# Mutating a nanobody against a Clostridiaceae STAS domain protein

The target is a STAS domain-containing protein from Clostridiaceae.

Target sequence: MEKNKYPSCDVAGGGKVFLKGTKNGEKFKIIEMSAEEIKIKTSMKLELDAIVDLNISLESFLFEIDLKAIGKVVEKLESTEKYRIELIELSDKVKEEIDEIMRSTCNLD

Starting nanobody, numbered sequentially rather than by an antibody scheme: QVQLQESGGGLVQAGGSLRLSCAASGSSLSNYNSGWYRQAPGKEREFVAAIISPSRINYADSVKGRFTISRDNAKNTVYLQMNSLKPEDTAVYYCAVDSFRRDGPVYWGQGTQVTVSS

Predicted structure:
Amino acid sequence: MEKNKYPSCDVAGGGKVFLKGTKNGEKFKIIEMSAEEIKIKTSMKLELDAIVDLNISLESFLFEIDLKAIGKVVEKLESTEKYRIELIELSDKVKEEIDEIMRSTCNLD
Amino acid sequence: QVQLQESGGGLVQAGGSLRLSCAASGSSLSNYNSGWYRQAPGKEREFVAAIISPSRINYADSVKGRFTISRDNAKNTVYLQMNSLKPEDTAVYYCAVDSFRRDGPVYWGQGTQVTVSS
Repeated sequence: MEKNKYPSCDVAGGGKVFLKGTKNGEKFKIIEMSAEEIKIKTSMKLELDAIVDLNISLESFLFEIDLKAIGKVVEKLESTEKYRIELIELSDKVKEEIDEIMRSTCNLD
Repeated sequence: QVQLQESGGGLVQAGGSLRLSCAASGSSLSNYNSGWYRQAPGKEREFVAAIISPSRINYADSVKGRFTISRDNAKNTVYLQMNSLKPEDTAVYYCAVDSFRRDGPVYWGQGTQVTVSS
């Protein structure tokens, strides 16, 4: 790891993803996360450039953290079930909080 | 790879106070979620409190307002201040640490006995 502005790693958790302006959400599992993007697995069919609301739950044995974000689908990863989503429209406070969590979480090993 | 050592348990009268400490070695607690569980005889181990950061602390309902979790990163130690103790708080108290990494381990201390007499 030479340079990482926002570290990204495998984290436990999931949540619900909603197409912006709808109430039909689907569950997702987190594959990987950073302060700028999240990779998810979901049965929800998402198109490139779709705007989504994300209710994200980071999970551990000791704790669960719920976060809300708006994202844009930027890549379909392997099949229609895995997506890379850029986190957009985050307040500076929320982005800093995510970054702090990821810096400590991803710094293990 | 993280070793945890609890201390501060003992016998105390109802209404009294104790402060538990959990000193960590092998890694910095600032990189982990830290917490306390307890187990009374004949019961399942239950959640007491957890801390991730100064703004992210969680308590079991049964201890809210009486117990305070804190962490001192310079001493690599997590604390549980227990006030207004009740006989129902009698248990072995375990320090635990984990992270949000997928499939990451949970590290446990050996436990320290707290006994609250009526």

Nothing here is measured in a lab: every structure and binding effect is a computational prediction.

## Step 1: Ala96Lys + Phe100Met

Is Ala96Lys + Phe100Met a predicted gain, loss or wash? A large loss.

Both positions sit in the binder's CDR3. Phe100 nestles among the target's Leu58, Glu59, Ser60, Phe63, Ile65 and Ile101, while methionine reaches Thr105 but gives up Phe63 and Ile101. Lys96 brings a charge against the target's nonpolar Phe61 and Leu62. Either could be costly, and the starting design remains the current lead.

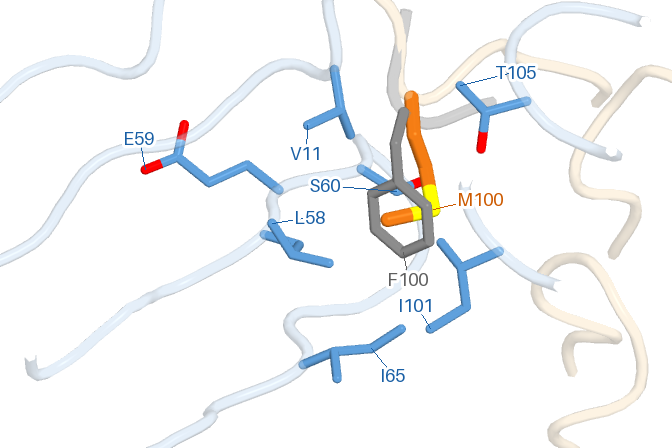
Phe100Met near the target's Leu58, Ile65 and Thr105, with the old side chain gray, the new one orange and target residues blue. The close-ups each come from a single predicted structure, whose polar contacts are dashed; the text goes by what most predictions agree on, which may be fewer bonds.

## Step 2: Arg56Asn + Arg101Val

If we swap in Arg56Asn + Arg101Val, is the binder expected to hold the target differently? Yes, it loses hold.

In CDR2, Arg56 forms a salt bridge with the target's Glu97, which neutral asparagine cannot replace. In CDR3, Arg101 hydrogen-bonds to the backbone of the target's Asp10 and Leu108, whereas valine keeps only a contact with Thr105. Both replacements probably lack the reach and polar chemistry these sites favor.

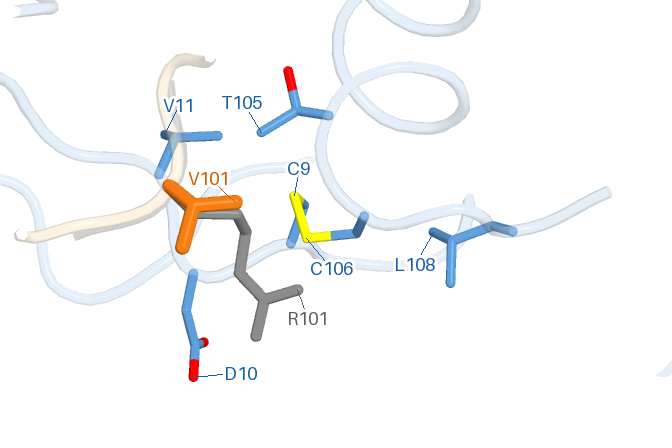
Arg101Val with the target's Cys9, Asp10, Thr105 and Leu108.

## Step 3: Asn58His + Phe100Tyr

Any predicted binding benefit from Asn58His + Phe100Tyr? None; the pair is a liability.

The binder's His58 rests against the target's Phe63, as asparagine did. Tyr100 keeps most of phenylalanine's neighbors but loses Phe63. Its hydroxyl may suit this largely greasy pocket poorly, though the histidine could share the blame.

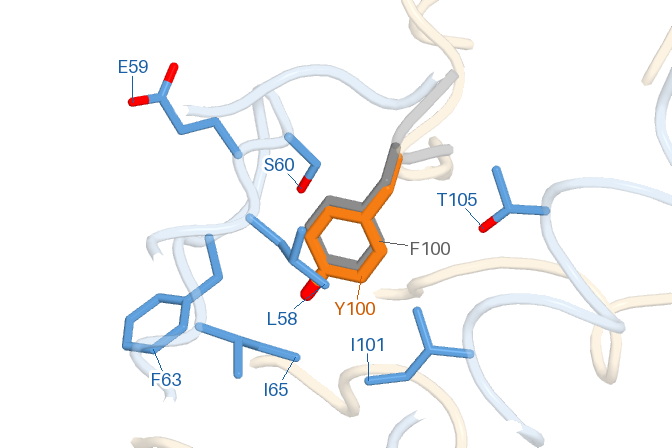
Phe100Tyr among the target's Leu58, Phe63, Ile65 and Ile101.

## Step 4: Ser99Glu + Phe100Tyr

Which way does Ser99Glu + Phe100Tyr shift predicted affinity? Sharply downward.

The binder shifts on the target. Tyr100 loses the target's Phe63 and Ile101, plus the backbone hydrogen bond to Ala12. Its neighbor Glu99 only grazes the target's Ser60, and CDR1 lets go of Leu108. Adding a charge beside an altered ring may unsettle the whole loop.

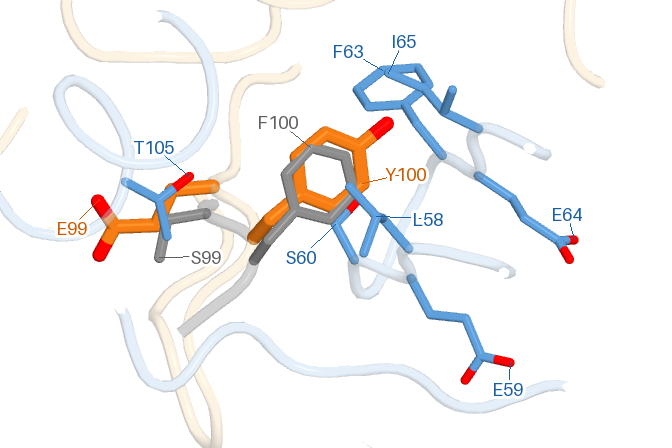
Ser99Glu + Phe100Tyr near the target's Glu59, Ser60, Phe63 and Ile65.

## Step 5: Ile51Arg + Ile57Phe

With Ile51Arg + Ile57Phe, would the modelled complex be more or less stable? About equally stable.

These CDR2 isoleucines only brush the target's Phe63, and neither replacement makes a lasting contact. CDR1 gains backbone hydrogen bonds to the target's Ser104 while losing its bond to Ser60. Neither mutated position seems to contribute much directly, and the lead is unchanged.

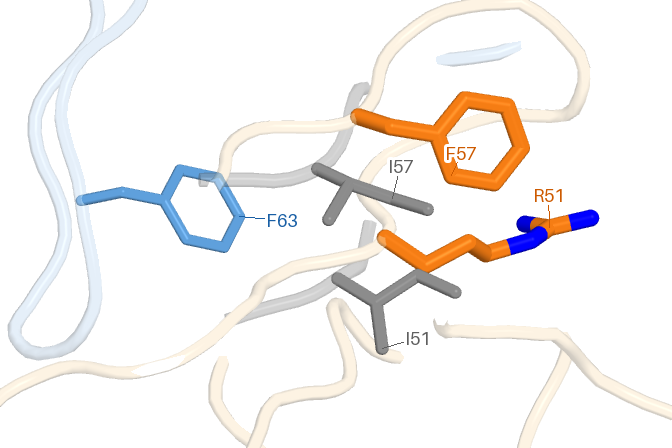
Ile51Arg + Ile57Phe with the target's Phe63.

## Step 6: Leu29Ile + Arg102Thr

Does Leu29Ile + Arg102Thr come out as a gain, a loss or a wash? The prediction is a wash.

Binder position 29, in CDR1, makes no lasting contact either way. Arg102, in CDR3, stretches to the backbone of the target's Ile30 and Ile31. Threonine gives that up but hydrogen-bonds to the target's Asp10 and Val11, while the binder's Arg101 gains a salt bridge to Asp10. The trade looks even, and the pair is not kept.

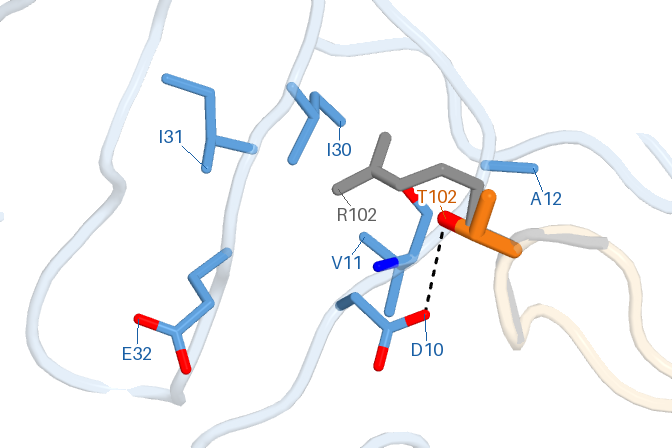
Arg102Thr beside the target's Asp10, Val11, Ile30 and Ile31.

## Step 7: Tyr32Val + Arg102Tyr

Does the Tyr32Val + Arg102Tyr variant grip the target any differently? Yes, its predicted hold is far weaker.

The binder's Tyr32, in CDR1, leans on the target's Leu108, which the smaller valine hardly reaches. Tyr102 still lies against the target's Asp10 and Val11 but lacks arginine's hydrogen bonds to Val11, Ile30 and Ile31. Weakening both sites together may explain the size of the drop.

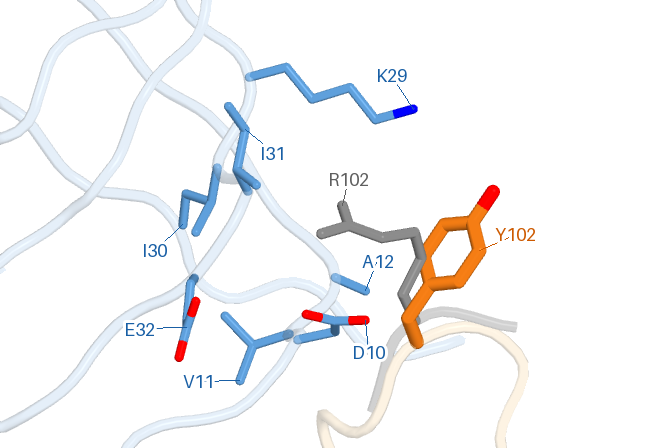
Arg102Tyr near the target's Asp10, Val11 and Ile31.

## Step 8: Ala50Leu + Phe100Trp

Is any benefit expected from Ala50Leu + Phe100Trp? No, predicted binding suffers.

Leu50, in CDR2, touches the target's Phe63 just as alanine did. Trp100 spreads to the target's Val11 and Glu64 but loses Ile101, and the binder's Asn33 drops its hydrogen bond to Ser60. Two larger side chains around the target's Phe63 may crowd a snug arrangement.

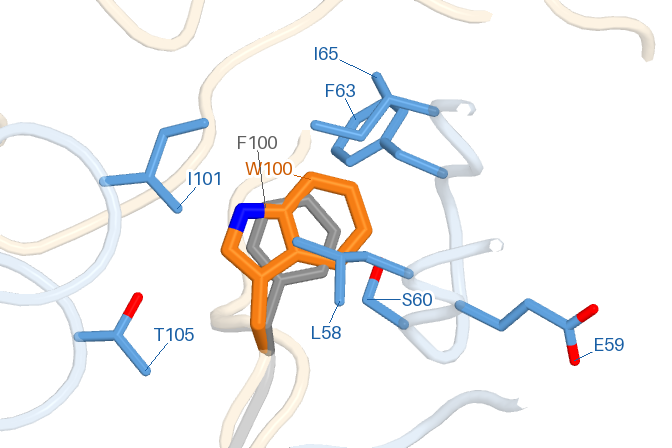
Phe100Trp among the target's Leu58, Phe63, Ile65 and Ile101.

## Step 9: Ile57Val + Phe100Ala

In which direction does Ile57Val + Phe100Ala move affinity? Far downward, the prediction says.

Ala100 keeps the backbone hydrogen bond to the target's Ala12, but of the pocket residues it touches only Phe63. Val57 loses just a glancing contact with that same target residue. The emptied pocket is the likelier cause, although the mutations are not tested separately.

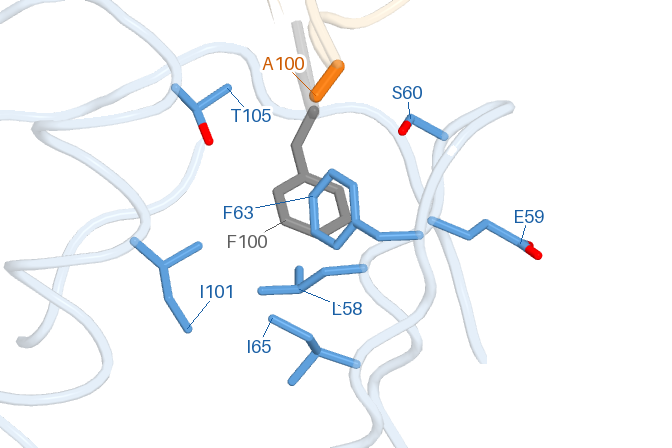
Phe100Ala with the target's Leu58, Phe63, Ile65 and Ile101.

## Step 10: Tyr32Trp + Arg102Lys

Would Tyr32Trp + Arg102Lys make the complex more or less stable? Its predicted stability is about the same.

Trp32 preserves the aromatic contact with the target's Leu108. Lys102, long and positive like arginine, stays against the target's Asp10 and Val11 and still bonds to the Ile30 backbone. Both swaps seem to retain enough of the original chemistry, and the starting design stays in front.

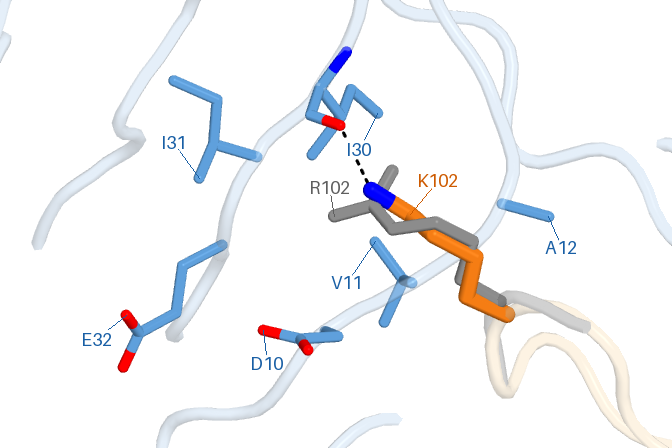
Arg102Lys beside the target's Asp10, Val11 and Ile30.

## Step 11: Ile52Ala + Gly104Ser

Gain, loss or wash for Ile52Ala + Gly104Ser? A predicted gain.

Trimming the CDR2 isoleucine gives up the target's Ile65 but keeps Phe63, which the binder's Arg56 now also touches. The binder's Arg101 gains a salt bridge to the target's Asp10 and loses its bond to Leu108. Binder position 104 makes no lasting contact before or after.

Alanine may let CDR2 settle closer, or serine may stiffen CDR3; the contacts do not decide it. Both mutations carry forward into the current lead.

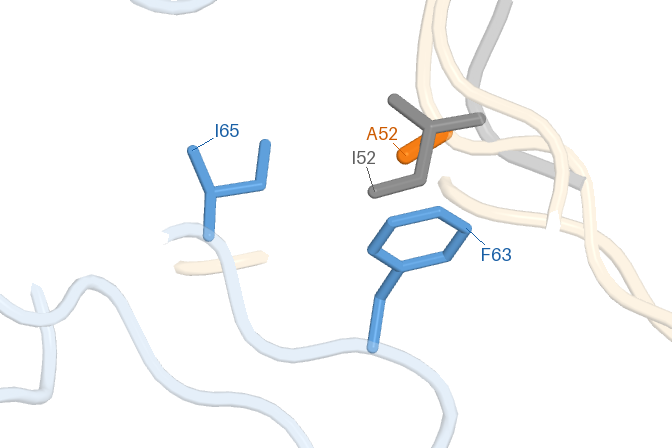
Ile52Ala next to the target's Phe63 and Ile65.

## Step 12: Ser34Trp + Asp98Val

If Ser34Trp + Asp98Val goes in, does the predicted hold change? Yes, it collapses.

The variant has no reliably modelled position on the target, so its contacts cannot be read. In the lead, CDR3's Asp98 hydrogen-bonds to the target's Ser60 and the backbone of Phe61 and Leu62, which a valine side chain cannot do. Tryptophan might also be too bulky where CDR1's Ser34 skims the target's Leu62.

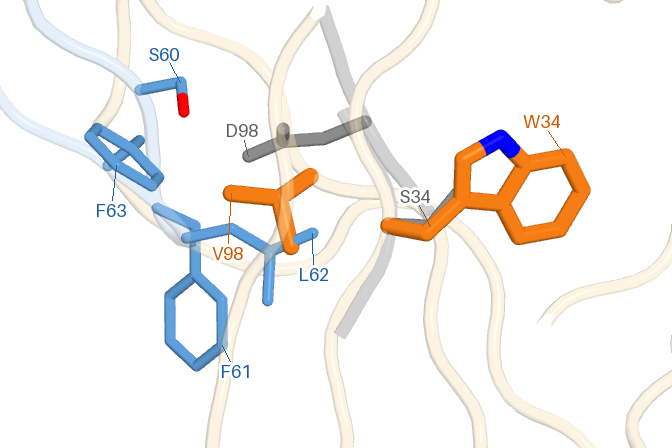
Ser34Trp + Asp98Val laid onto the earlier design's pose, with the target's Ser60, Phe61, Leu62 and Phe63.

## Step 13: Ser53Thr + Arg102Thr

Does binding benefit from Ser53Thr + Arg102Thr? Yes, there is a predicted benefit.

In CDR2, Ser53 only grazes the target's Ile101, while threonine, with its extra methyl group, rests against the target's Glu100. Thr102 trades arginine's bonds to the target's Ile30 and Ile31 for bonds to Asp10 and the Val11 backbone.

Arg102Thr was part of a wash in step 6, so the gain may come from Thr53 or depend on the changed background. Both threonines join the current lead.

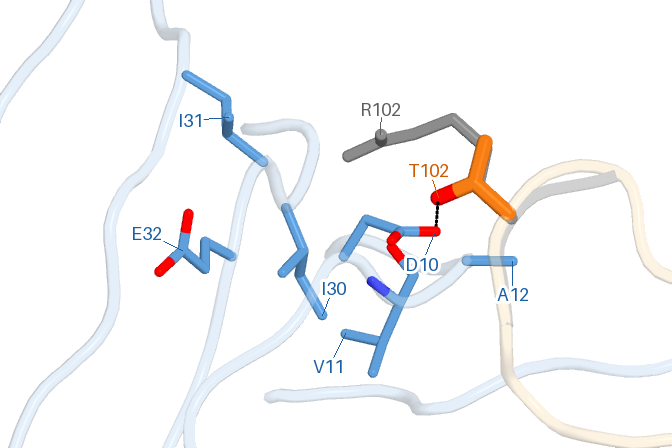
Arg102Thr with the target's Asp10, Val11, Ile30 and Ile31.

## Step 14: Phe100Trp + Arg101Tyr

Where does Phe100Trp + Arg101Tyr send predicted affinity? Steeply down.

Trp100 keeps all of phenylalanine's neighbors and adds the target's Val11 and Glu64. Tyr101 lies against the target's Thr105 and Cys106 but loses the salt bridge to Asp10 and the bonds to the Asp10 and Leu108 backbone. CDR1 also releases Leu108. A broader ring contact apparently cannot offset these losses, and may itself strain the fit.

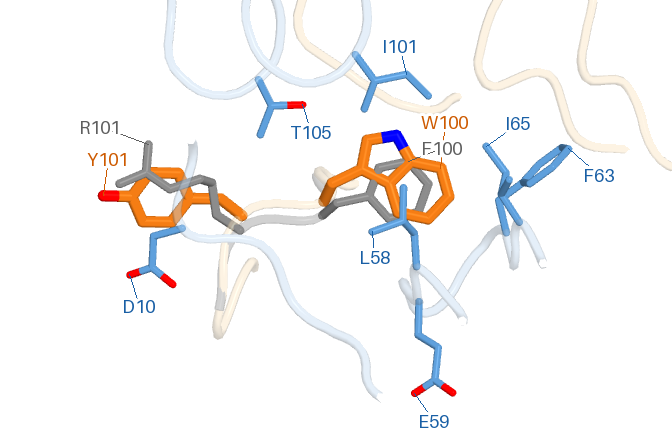
Phe100Trp + Arg101Tyr near the target's Asp10, Phe63, Ile101 and Thr105.

## Step 15: Leu29Ile + Arg56Tyr

Is the complex expected to be more or less stable with Leu29Ile + Arg56Tyr? About equally stable.

Ile29 again makes no lasting contact. Tyr56 replaces the salt bridge to the target's Glu97 with a hydrogen bond, keeps Phe63 and Ile65, and adds Ile101. Unlike the asparagine of step 2, tyrosine seems long enough to serve both the acid and its greasy neighbors. The lead keeps its arginine.

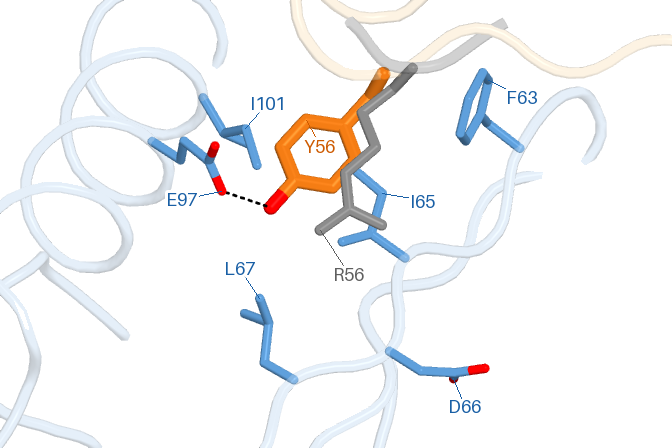
Arg56Tyr among the target's Phe63, Ile65, Glu97 and Ile101.

## Step 16: Ser30Met + Ile51Ser

Is Ser30Met + Ile51Ser a gain, a loss or a wash? A predicted wash.

In CDR1, Met30 only skims the target's Ser104, as serine did. In CDR2, Ser51 inherits isoleucine's faint contact with the target's Phe63. Both probably sit too far toward the rim for these swaps to matter, and neither is kept.

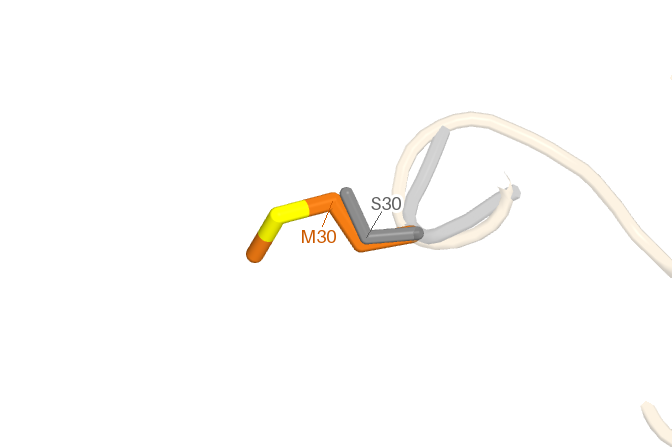
Ser30Met, with no target residue close enough to be drawn.

## Step 17: Asn33Ala + Arg56Tyr

Would Asn33Ala + Arg56Tyr alter the binder's hold? Yes, it is predicted to loosen.

Tyr56 again hydrogen-bonds to the target's Glu97. CDR1's Asn33 bonds to the target's Ser60 and leans on Leu62, whereas alanine loses the bond and scarcely reaches the leucine. Since Arg56Tyr was tolerated in step 15, Asn33Ala is the likely cause.

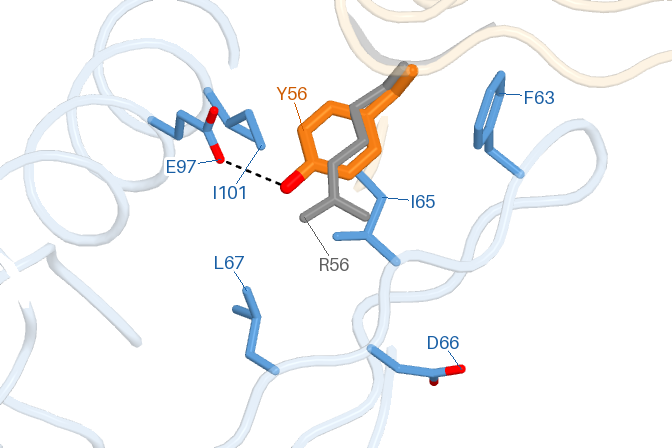
Arg56Tyr beside the target's Phe63, Ile65, Glu97 and Ile101.

## Step 18: Ser30Asn + Gly35Ser

Any expected benefit from Ser30Asn + Gly35Ser? None; it is a major liability.

These CDR1 positions hardly touch the target before or after: Asn30 brushes its Arg103 and Ser104, and Ser35 its Leu62. Yet the binder's Asn31 loses the target's Asn107 and Leu108, and Asn33 loses its bond to Ser60. The mutated residues' own contacts do not explain this, though a side chain in place of glycine may displace the loop.

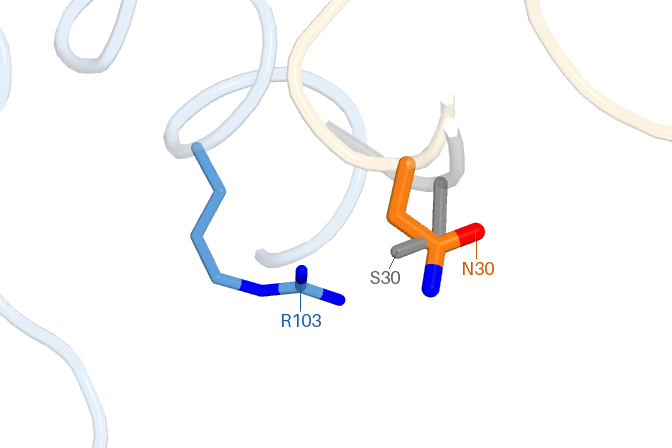
Ser30Asn near the target's Arg103, with the old binder laid onto the new pose.

## The resulting design

The best design is the lead from step 13, carrying Ile52Ala + Ser53Thr + Arg102Thr + Gly104Ser. It is predicted to bind far better than the start, and its interface is modelled with confidence.

Final sequence: QVQLQESGGGLVQAGGSLRLSCAASGSSLSNYNSGWYRQAPGKEREFVAAIATPSRINYADSVKGRFTISRDNAKNTVYLQMNSLKPEDTAVYYCAVDSFRTDSPVYWGQGTQVTVSS

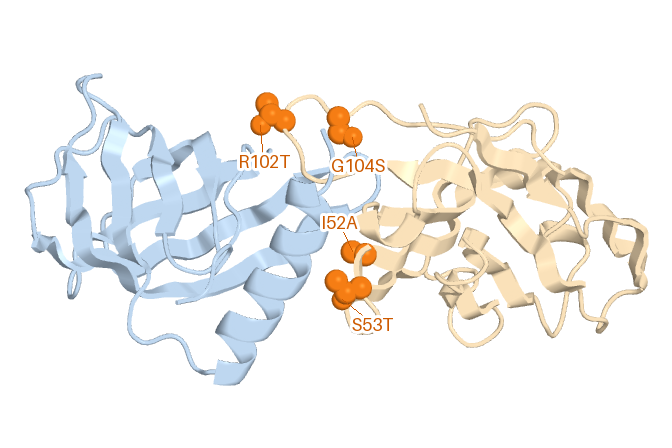
The final complex, with the target pale blue, the binder pale orange and side chains that differ from the start as orange spheres.

## What this target wants from a binder

Mutations came in pairs, so single-position preferences are inferences. The predictions favor phenylalanine at binder position 100, filling the pocket lined by the target's Leu58, Phe63, Ile65 and Ile101. Every variant with a smaller, larger or more polar residue there fares worse.

The target's Ser60-to-Phe63 stretch appears to need hydrogen bonds from the binder's Asp98 and Asn33. It also takes nonpolar cover from the binder's Tyr37, Val106 and Trp108, with small alanines favored at 50, 52 and 96.

Near the target's Asp10, the predictions favor arginine at binder position 101, while 102 accepts threonine, arginine or lysine. Binder position 56 suits arginine or tyrosine, either of which reaches the target's Glu97, and position 32 suits an aromatic ring against the target's Leu108. Thr53 and Ser104 in the binder are worth retaining, though their separate roles are unresolved.

The predictions argue against removing the polar anchors at binder positions 33, 98 and 101, or enlarging the small residues at 34, 35, 50 and 96. Positions 29, 51 and 57 look tolerant but show no predicted gain.